# Side-chain requirements of a minibinder against a bacterial AMMECR1 domain-containing protein

The starting design was a 66-residue minibinder with two strands followed by two helices, and it could not be placed on its target with any certainty. That target was a bacterial AMMECR1 domain-containing protein, whose sequence here may represent a single domain. Nothing was measured in a laboratory: every structure and every effect was a computed prediction.

Target sequence: MLKTEQKKLLIKIARDSIASELFDSPLMLPAITDKELLEPRGAFVTLKIKGSLRGCIGTFVTNKPLIEVVSDMAIQAAFHDPRFKPLSPDEFKAIEIEISVLSPLKEISSIEEIEVGTHGIYIIKGPYGGVLLPQVAVEYGWDRIQFLDQTCIKAGLYPGCWKDPDTKILIFSAEIFDETCNQSKGCQ

Starting design: GFLLVFDDDLNWYLKDEDDPDNLLSPRSPEGRRLIALAAAPGAPEEPLTPREYRYYRALLAIRAQQ

Folding the sequences together gives this model.
């Protein structure tokens, strides 16, 4: 679990990365020696303006340190999310940044390892793949079986695909926080 | 290298780690063409641009892992 100062630094990295790209200035990150921030971790960066989605890009698997992933995903969310135009300088002061830091994906051997409300599910079978975030199961009131079935459907498969011997089931968790870190429960 | 990235609806994209400015959507005309070429037996009959070739090679690597 990340500490408040680590979360604040990741938010600063995301914001400074976007600013550097917008204003063609060198990215001036402080020297980072924090081992947890240098470990390879997946992350998502979400940008909102007045509560509405403005961009969101992330990755689950990477060899890159978490600080680099956050910087990269911030740039992707701001400028390269195909659903939105590149962020303009006028929009920069209005953005609200949220970061989701993911645990490493863990391939499971038993569905009892899945904790509804804690884990997301990533299903892979041949060329098909799909993922659902932990909060989706809570929002819909799904039990473990329903969550698995729905993740199969998300992957373009069928309910029960998770029973097939060639299906990989992976779990992950997310720690979510935003710029109101000390004012938000997500900072904990 | 290449990285799989996702939006908040968890649609995937392919990111070239050596070219910061673009994602390849598998749903775009360019992406669909390159996926079809990577799925076909043999090498493409027409030359690929350097950008197209990098994505084509990445798509071949993803297919080979399956």
């Amino acid at each position: 679990m990340l500490k408040t100062e680590q979360k604040k630094l990741l938010i600063k990295i995301a914001r400074d990365s976007i600013a550097s790209e917008l204003f063609d200035s060198p990215l001036m990150l402080p020297a980072i020696t924090d081992k947890e921030l240098l470990e390879p971790r997946g992350a998502f960066v979400t940008l909102k303006i007045k509560g509405s989605l403005r961009g969101c890009i992330g990755t689950f698997v990477t060899n890159k340190p978490l600080i680099e992933v956050v910087s990269d995903m911030a740039i992707q969310a701001a400028f390269h999310d195909p659903r939105f135009k590149p962020l303009s300088p006028d929009e920069f002061k209005a953005i609200e940044i949220e970061i989701s830091v993911l645990s490493p994906l863990k391939e499971i051997s038993s569905i009892e390892e899945i904790e509804v409300g804690t884990h997301g599910i990533y299903i892979i079978k041949g060329p098909y793949g799909g993922v659902l975030l932990p909060q989706v199961a809570v929002e819909y009131g799904w039990d473990r079986i329903q969550f698995l079935d729905q993740t199969c459907i998300k992957a373009g498969l069928y309910p029960g695909c998770w029973k097939d011997p060639d299906t990989k089931i992976l779990i992950f968790s997310a720690e979510i926080f935003d710029e109101t870190c000390n004012q938000s429960k997500g900072c904990q | 290298g290449f990285l799989l990235v996702f939006d908040d609806d968890l649609n995937w994209y392919l990111k070239d780690e050596d070219d910061p400015d673009n994602l390849l959507s598998p749903r775009s005309p360019e992406g669909r063409r390159l996926i079809a070429l990577a799925a076909a037996p043999g090498a493409p009959e027409e030359p690929l641009t350097p950008r197209e070739y990098r994505y084509y090679r990445a798509l071949l690597a993803i297919r080979a892992q399956q």

Each step introduced one or two substitutions into the best design so far and was judged against that design.

## The binder's strands and neighbouring loops

In the Leu3Ile variant, predicted recognition of the target was about the same as for the starting design. The substitution moved the branch of a hydrophobic side chain in strand 1 closer to the backbone, a shape that strands generally accept. The binder's placement remained uncertain, so no contacts could be compared, and leucine was kept.

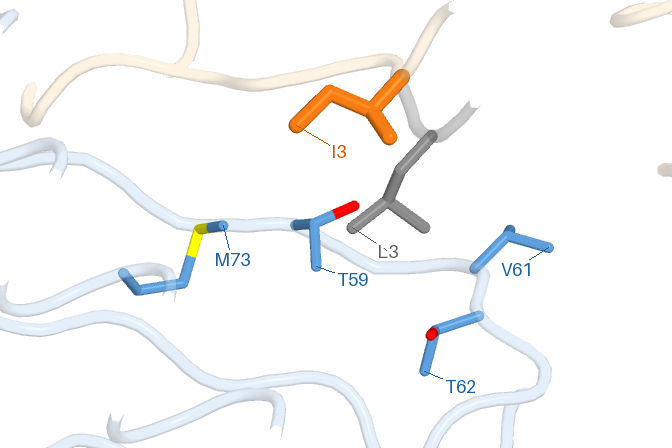
Leu3Ile with target Thr59, Val61, Thr62 and Met73, showing the old side chain in gray, the new one in orange and the target's residues in blue. Only one of the repeated predictions is pictured each time, with dashes for its possible hydrogen bonds; the text counts only contacts that most of the models share.

As a variant of the starting design, Phe6Leu was predicted to be a weaker binder. It replaced an aromatic ring in strand 1 with a smaller aliphatic group. Neither version settled reliably on the target, which left the loss without a structural explanation, and phenylalanine stayed.

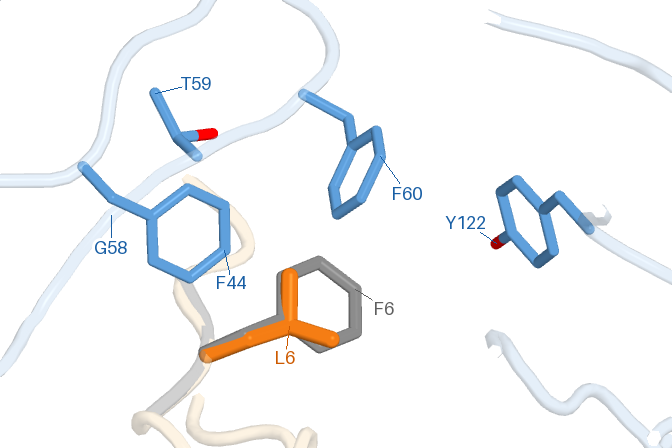
Phe6Leu with target Phe44, Phe60 and Tyr122.

The Glu17Asp variant was built next and, as modelled, was neither clearly stronger nor weaker. This time contacts could be assigned: the shorter loop side chain formed a salt bridge with target Lys64 but also lay near the negative charge of target Asp72. Attraction and repulsion may have offset each other. The substitution was not carried forward.

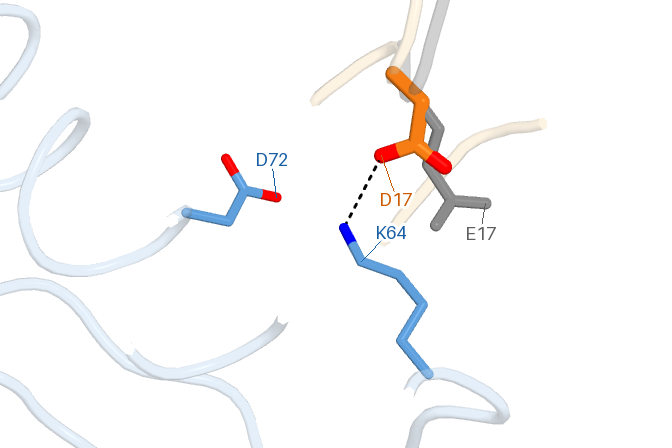
Glu17Asp with target Lys64 and Asp72.

Computed binding strength for Asp7Ala was lower than for the starting design. Alanine removed a carboxylate from strand 1, and with it any possibility of a salt bridge there. No lost partner could be identified, because both complexes were poorly defined. Aspartate was retained.

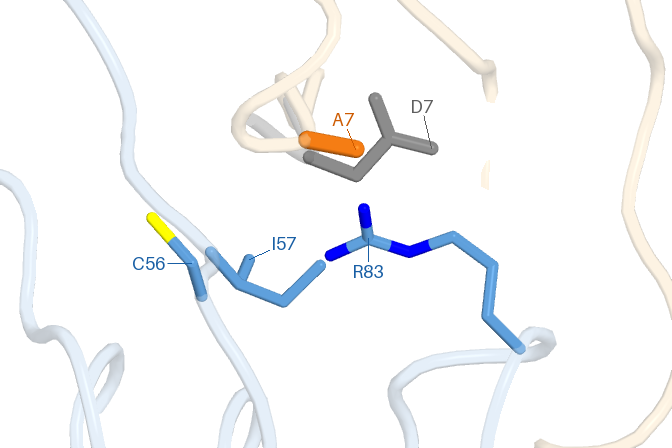
Asp7Ala with target Cys56, Ile57 and Arg83.

The pair Phe6Ile/Lys15Leu was expected to weaken binding. It took the aromatic ring from strand 1 and a positive charge from strand 2, leaving aliphatic side chains at both sites. The binder still lacked a dependable position, the two effects could not be separated, and the pair was discarded.

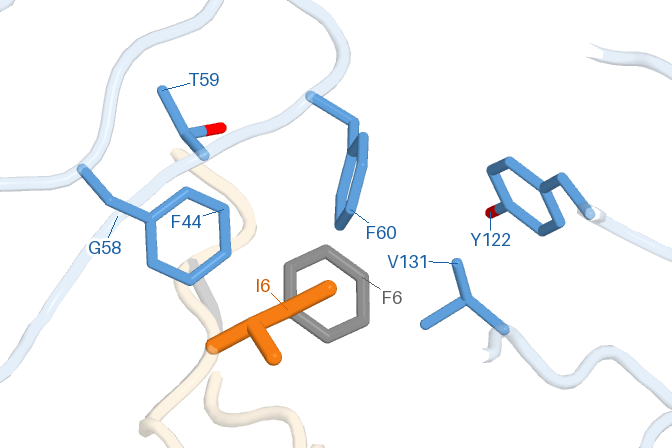
Phe6Ile with target Phe44, Phe60, Tyr122 and Val131.

Following Leu3Ala, the modelled complex was about as stable as before. The alanine in strand 1 made no persistent contact with the target. Together with the isoleucine result, this suggested that hydrophobic bulk at binder position 3 contributed little. The starting design remained the best design so far.

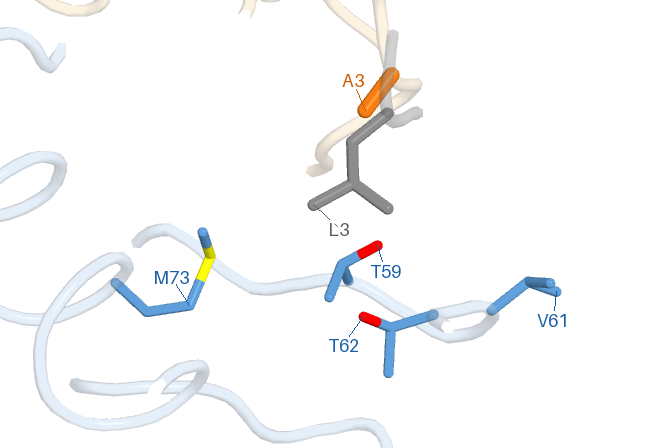
Leu3Ala with target Thr59, Val61, Thr62 and Met73.

In the Lys15Phe/Ser28Asn variant, predicted recognition of the target was poorer. A rigid aromatic ring replaced the flexible, charged lysine of strand 2, while a loop hydroxyl became a larger amide. There were no trustworthy contacts to show which change was responsible, and neither was kept.

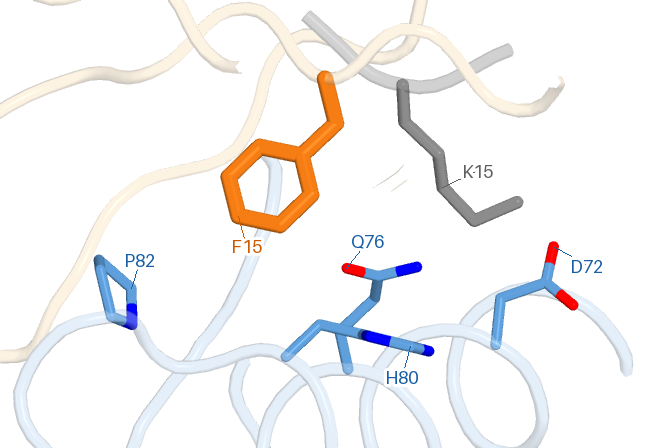
Lys15Phe with target Asp72, Gln76, His80 and Pro82.

Leu10Phe was predicted to be about as effective a binder as the starting design. The strand 2 side chain stayed hydrophobic but became larger and flatter. The binder's orientation was still unresolved, so the fit of the ring could not be judged, and leucine remained.

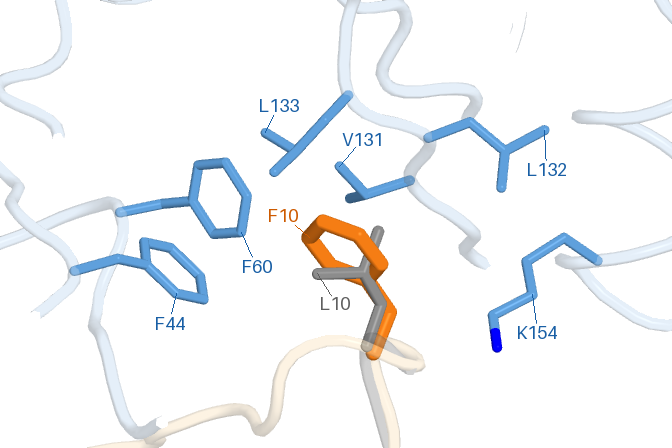
Leu10Phe with target Phe44, Phe60, Val131 and Leu133.

The Asp7Gln/Pro20Ser variant, also built from the starting design, was computed to be the weaker binder. It neutralised a charge in strand 1 and relaxed a loop's backbone constraint, without yielding a reliable placement. The decline echoed Asp7Ala and was consistent with a need for the acid, although losing proline could also have mattered. Both substitutions were dropped.

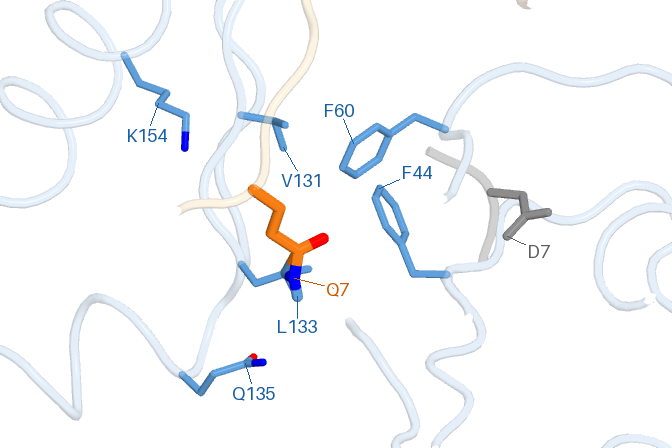
Asp7Gln, with the old binder laid onto the new pose, shown with target Phe44, Phe60, Leu133, Gln135 and Lys154.

## The target's His80 helix, Pro127 loop and aromatic patch

Predicted binding strength for Lys15Arg was higher than for the starting design. The binder now took up a well-defined position, in which Arg15 of its second strand hydrogen-bonded to target Gln76 and to the backbone of target His80, while also resting against that histidine. Arginine retains lysine's charge but spreads it over a flat group with several hydrogen-bond donors, which probably let it engage both helical residues at once. This variant became the best design so far.

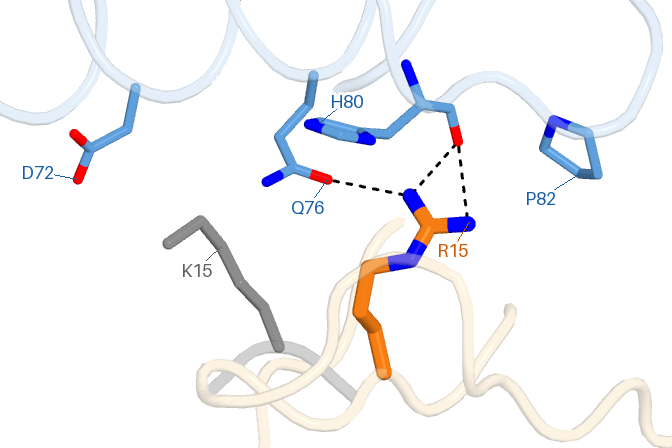
Lys15Arg with target Asp72, Gln76, His80 and Pro82.

On that background, Arg63Leu was expected to weaken binding. In binder helix 2, arginine had lain against target Gly126 and Pro127, whereas the shorter leucine reached only the proline. Elsewhere, binder Phe6 lost its contact with target Val131, binder Trp12 its hydrogen bond to the target Gly129 backbone, and binder Ile35 its contact with target Tyr128. The long arginine may therefore have helped to seat the binder along this whole stretch, and it was retained.

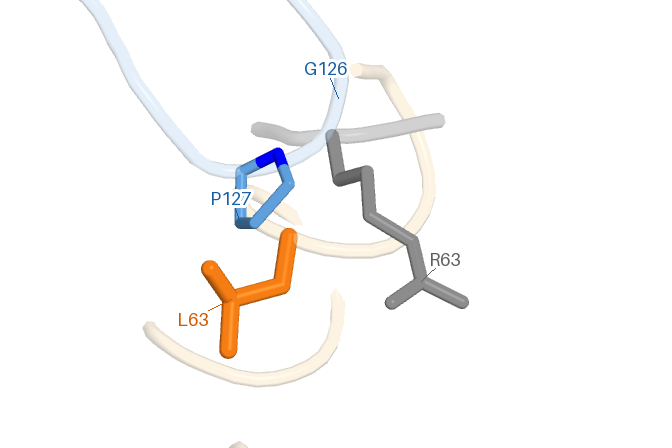
Arg63Leu with target Gly126 and Pro127.

Following Phe6Leu, now made in the Lys15Arg design, the modelled complex was far less stable. The phenylalanine had nestled among target Phe44, Phe60, Tyr122 and Val131, with its backbone hydrogen-bonded to that of target Gly58. With leucine, the binder no longer had a definite placement. A largely aromatic patch plausibly needed the breadth of a ring, an inference that also fitted the earlier losses with leucine and with the isoleucine-containing pair. The substitution was rejected.

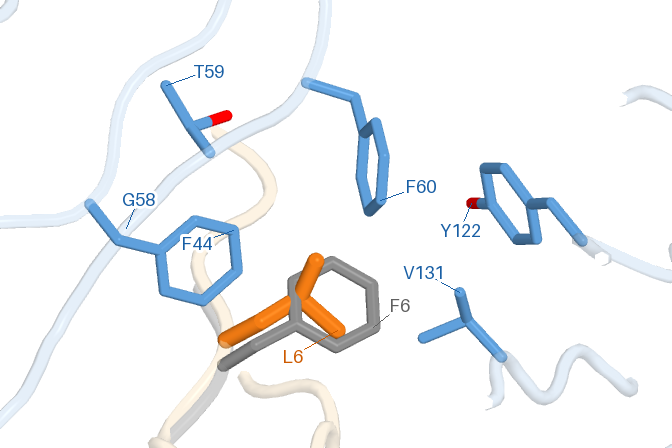
Phe6Leu with target Phe44, Gly58, Phe60, Tyr122 and Val131.

The Leu10Met variant was built from the Lys15Arg design and was predicted to be the stronger binder. From strand 2, leucine had touched target Phe44, Phe60, Val131, Leu132 and Leu133. Methionine kept these contacts except for Leu132, and the adjacent binder Asn11 gained a hydrogen bond to target Lys154. An unbranched, flexible chain may have fitted the hydrophobic surface more easily and allowed its neighbour to adjust. Rigid phenylalanine had brought no gain, though on a different background. Leu10Met was carried forward with Lys15Arg.

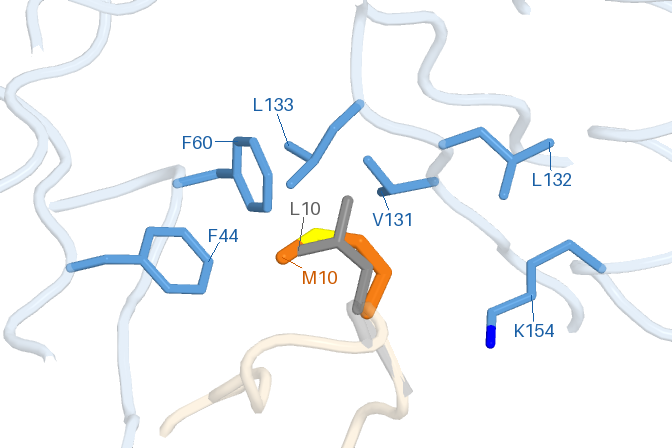
Leu10Met with target Phe44, Phe60, Val131, Leu132, Leu133 and Lys154.

Computed binding strength for Tyr13Arg was far lower than for the best design so far. The strand 2 tyrosine had leaned on target Pro82, and the arginine variant could not be positioned reliably. Aromatic rings pair well with proline, so losing that contact was a likely cause. A new positive charge in the region of target Arg83 may have added to the cost. Tyrosine stayed.

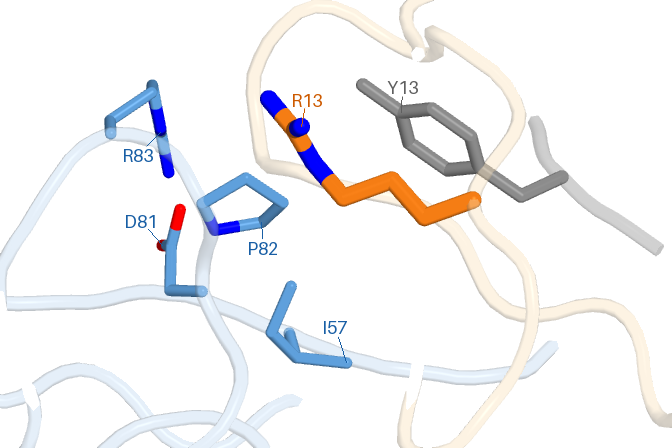
Tyr13Arg with target Ile57, Asp81, Pro82 and Arg83.

## Around target Gln76 and Gly126 to Gly129

In the Leu3Gln/Pro50Glu variant, predicted recognition of the target was better. Binder Leu3 had only grazed target Thr59, Met73 and Gln76, whereas glutamine formed a hydrogen bond to Gln76. Binder position 50, in helix 2, made no lasting target contact as either proline or glutamate. The new bond offered a plausible explanation, since varying hydrophobic bulk at position 3 had changed little, but neither substitution was tested alone and an indirect effect through the helix remained possible. Both joined the best design so far.

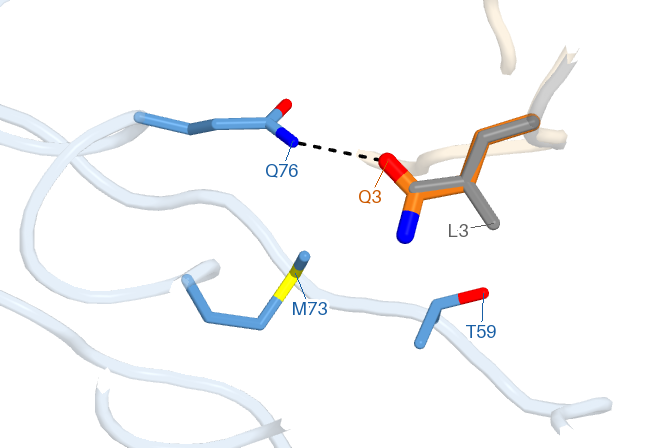
Leu3Gln with target Thr59, Met73 and Gln76.

As a variant of that design, Trp12Phe was predicted to be a much weaker binder. The strand 2 tryptophan had hydrogen-bonded to the backbone of target Gly129, a residue that phenylalanine scarcely reached. Binder Gln3 and Arg15 also lost their hydrogen bonds to target Gln76, and binder Pro20 parted from target His80. New contacts from binder Asp21 to target His80 and from binder Gln66 to target Gly126 did not compensate. Phenylalanine lacks the indole NH and is smaller, which probably allowed the interface to shift. Tryptophan was kept.

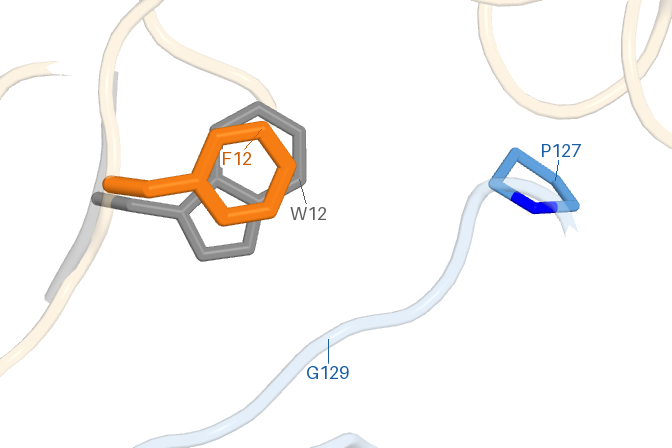
Trp12Phe with target Pro127 and Gly129.

Arg63Leu was then built from the best design so far and, as modelled, was the weaker binder. Here the arginine both lay against target Gly126 and Pro127 and hydrogen-bonded to the Pro127 backbone. Leucine, whose side chain cannot donate such a bond, kept only the nonpolar contact with Pro127. Binder Val5 and Gln66 gained contacts with target Met73 and Gly126, respectively, but binder Gln3 and Arg15 lost their bonds to target Gln76, and binder Pro20 left target His80. Losses on two backgrounds suggested that arginine's reach suited this loop, and leucine was again set aside.

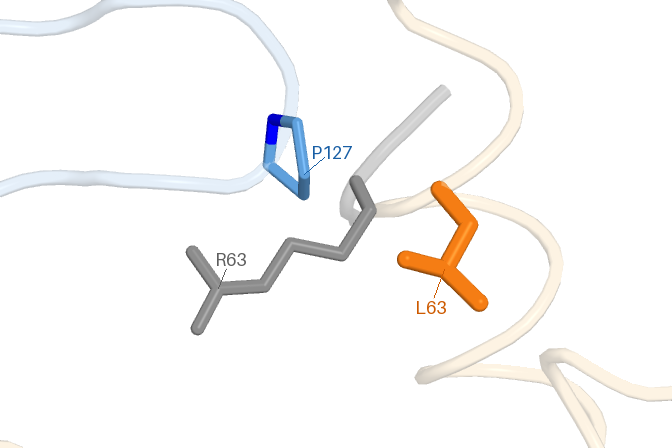
Arg63Leu, with the old binder laid onto the new pose, shown with target Pro127.

Predicted binding strength for Arg15Tyr was lower than for the best design so far. Tyrosine still rested against target Gln76, but it reproduced neither arginine's hydrogen bonds nor its contact with target His80. Binder Gln3 also lost its bond to target Gln76, while binder Val5 gained a contact with target Met73. The site appeared to favor arginine's array of donors over bulk or charge alone, in keeping with the poorer results for lysine and for the pairs containing leucine or phenylalanine. Arginine was retained.

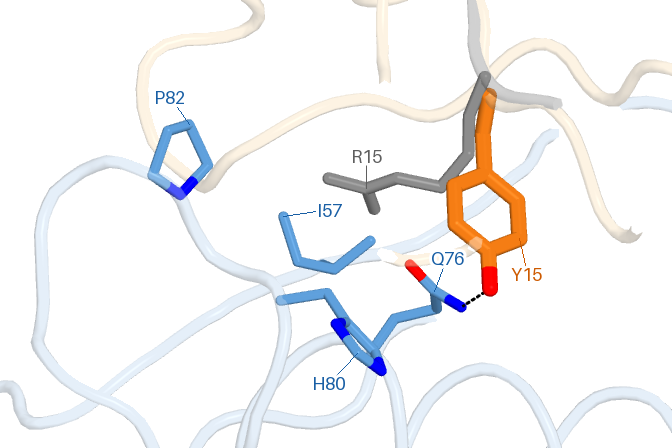
Arg15Tyr with target Ile57, Gln76, His80 and Pro82.

## The interface as a whole

The best design overall was Leu3Gln/Leu10Met/Lys15Arg/Pro50Glu. It was predicted to bind far better than the starting design, and its interface was modelled with confidence.

Final design: GFQLVFDDDMNWYLRDEDDPDNLLSPRSPEGRRLIALAAAPGAPEEPLTEREYRYYRALLAIRAQQ

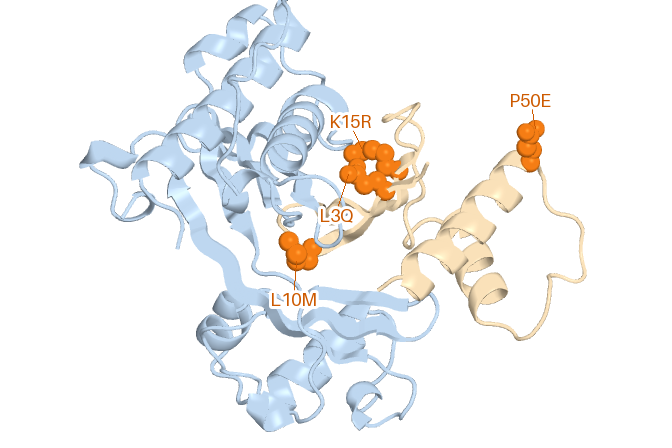
The whole final complex, with the target in pale blue, the binder in pale orange and the side chains that differ from the start as orange spheres.

The predictions favored a binder that covered the hydrophobic patch around target Phe44, Phe60 and Val131 with an aromatic ring at position 6 and a flexible methionine at position 10. They also favored an aromatic residue at binder position 13 against target Pro82, and tryptophan at position 12 to bond with the target Gly129 backbone. Arginine was preferred at binder position 15, facing target Gln76 and His80, and at position 63, facing target Gly126 and Pro127. Glutamine at binder position 3 supplied another bond to target Gln76, although its benefit was seen only together with Pro50Glu.

Other modelled contacts were less directly tested. The backbones of binder Leu4 and Phe6 bonded to target Thr59 and Gly58, respectively. Binder Asp7 and Asp8 formed salt bridges with target Arg83, which in hindsight could account for the poorer results of both variants lacking Asp7. Binder Glu17 paired with target Lys64, binder Asn11 and the Asp9 backbone bonded to target Lys154, and binder Ile35, Ala38 and Ala39 covered target Pro127.

The predictions argued most strongly against replacing binder Phe6 with a smaller aliphatic residue, Trp12 with a ring that cannot donate a hydrogen bond, or Tyr13 with a positively charged side chain. They also disfavored removing the acid at binder position 7 and exchanging the arginines at positions 15 and 63 for the hydrophobic or aromatic residues tried there.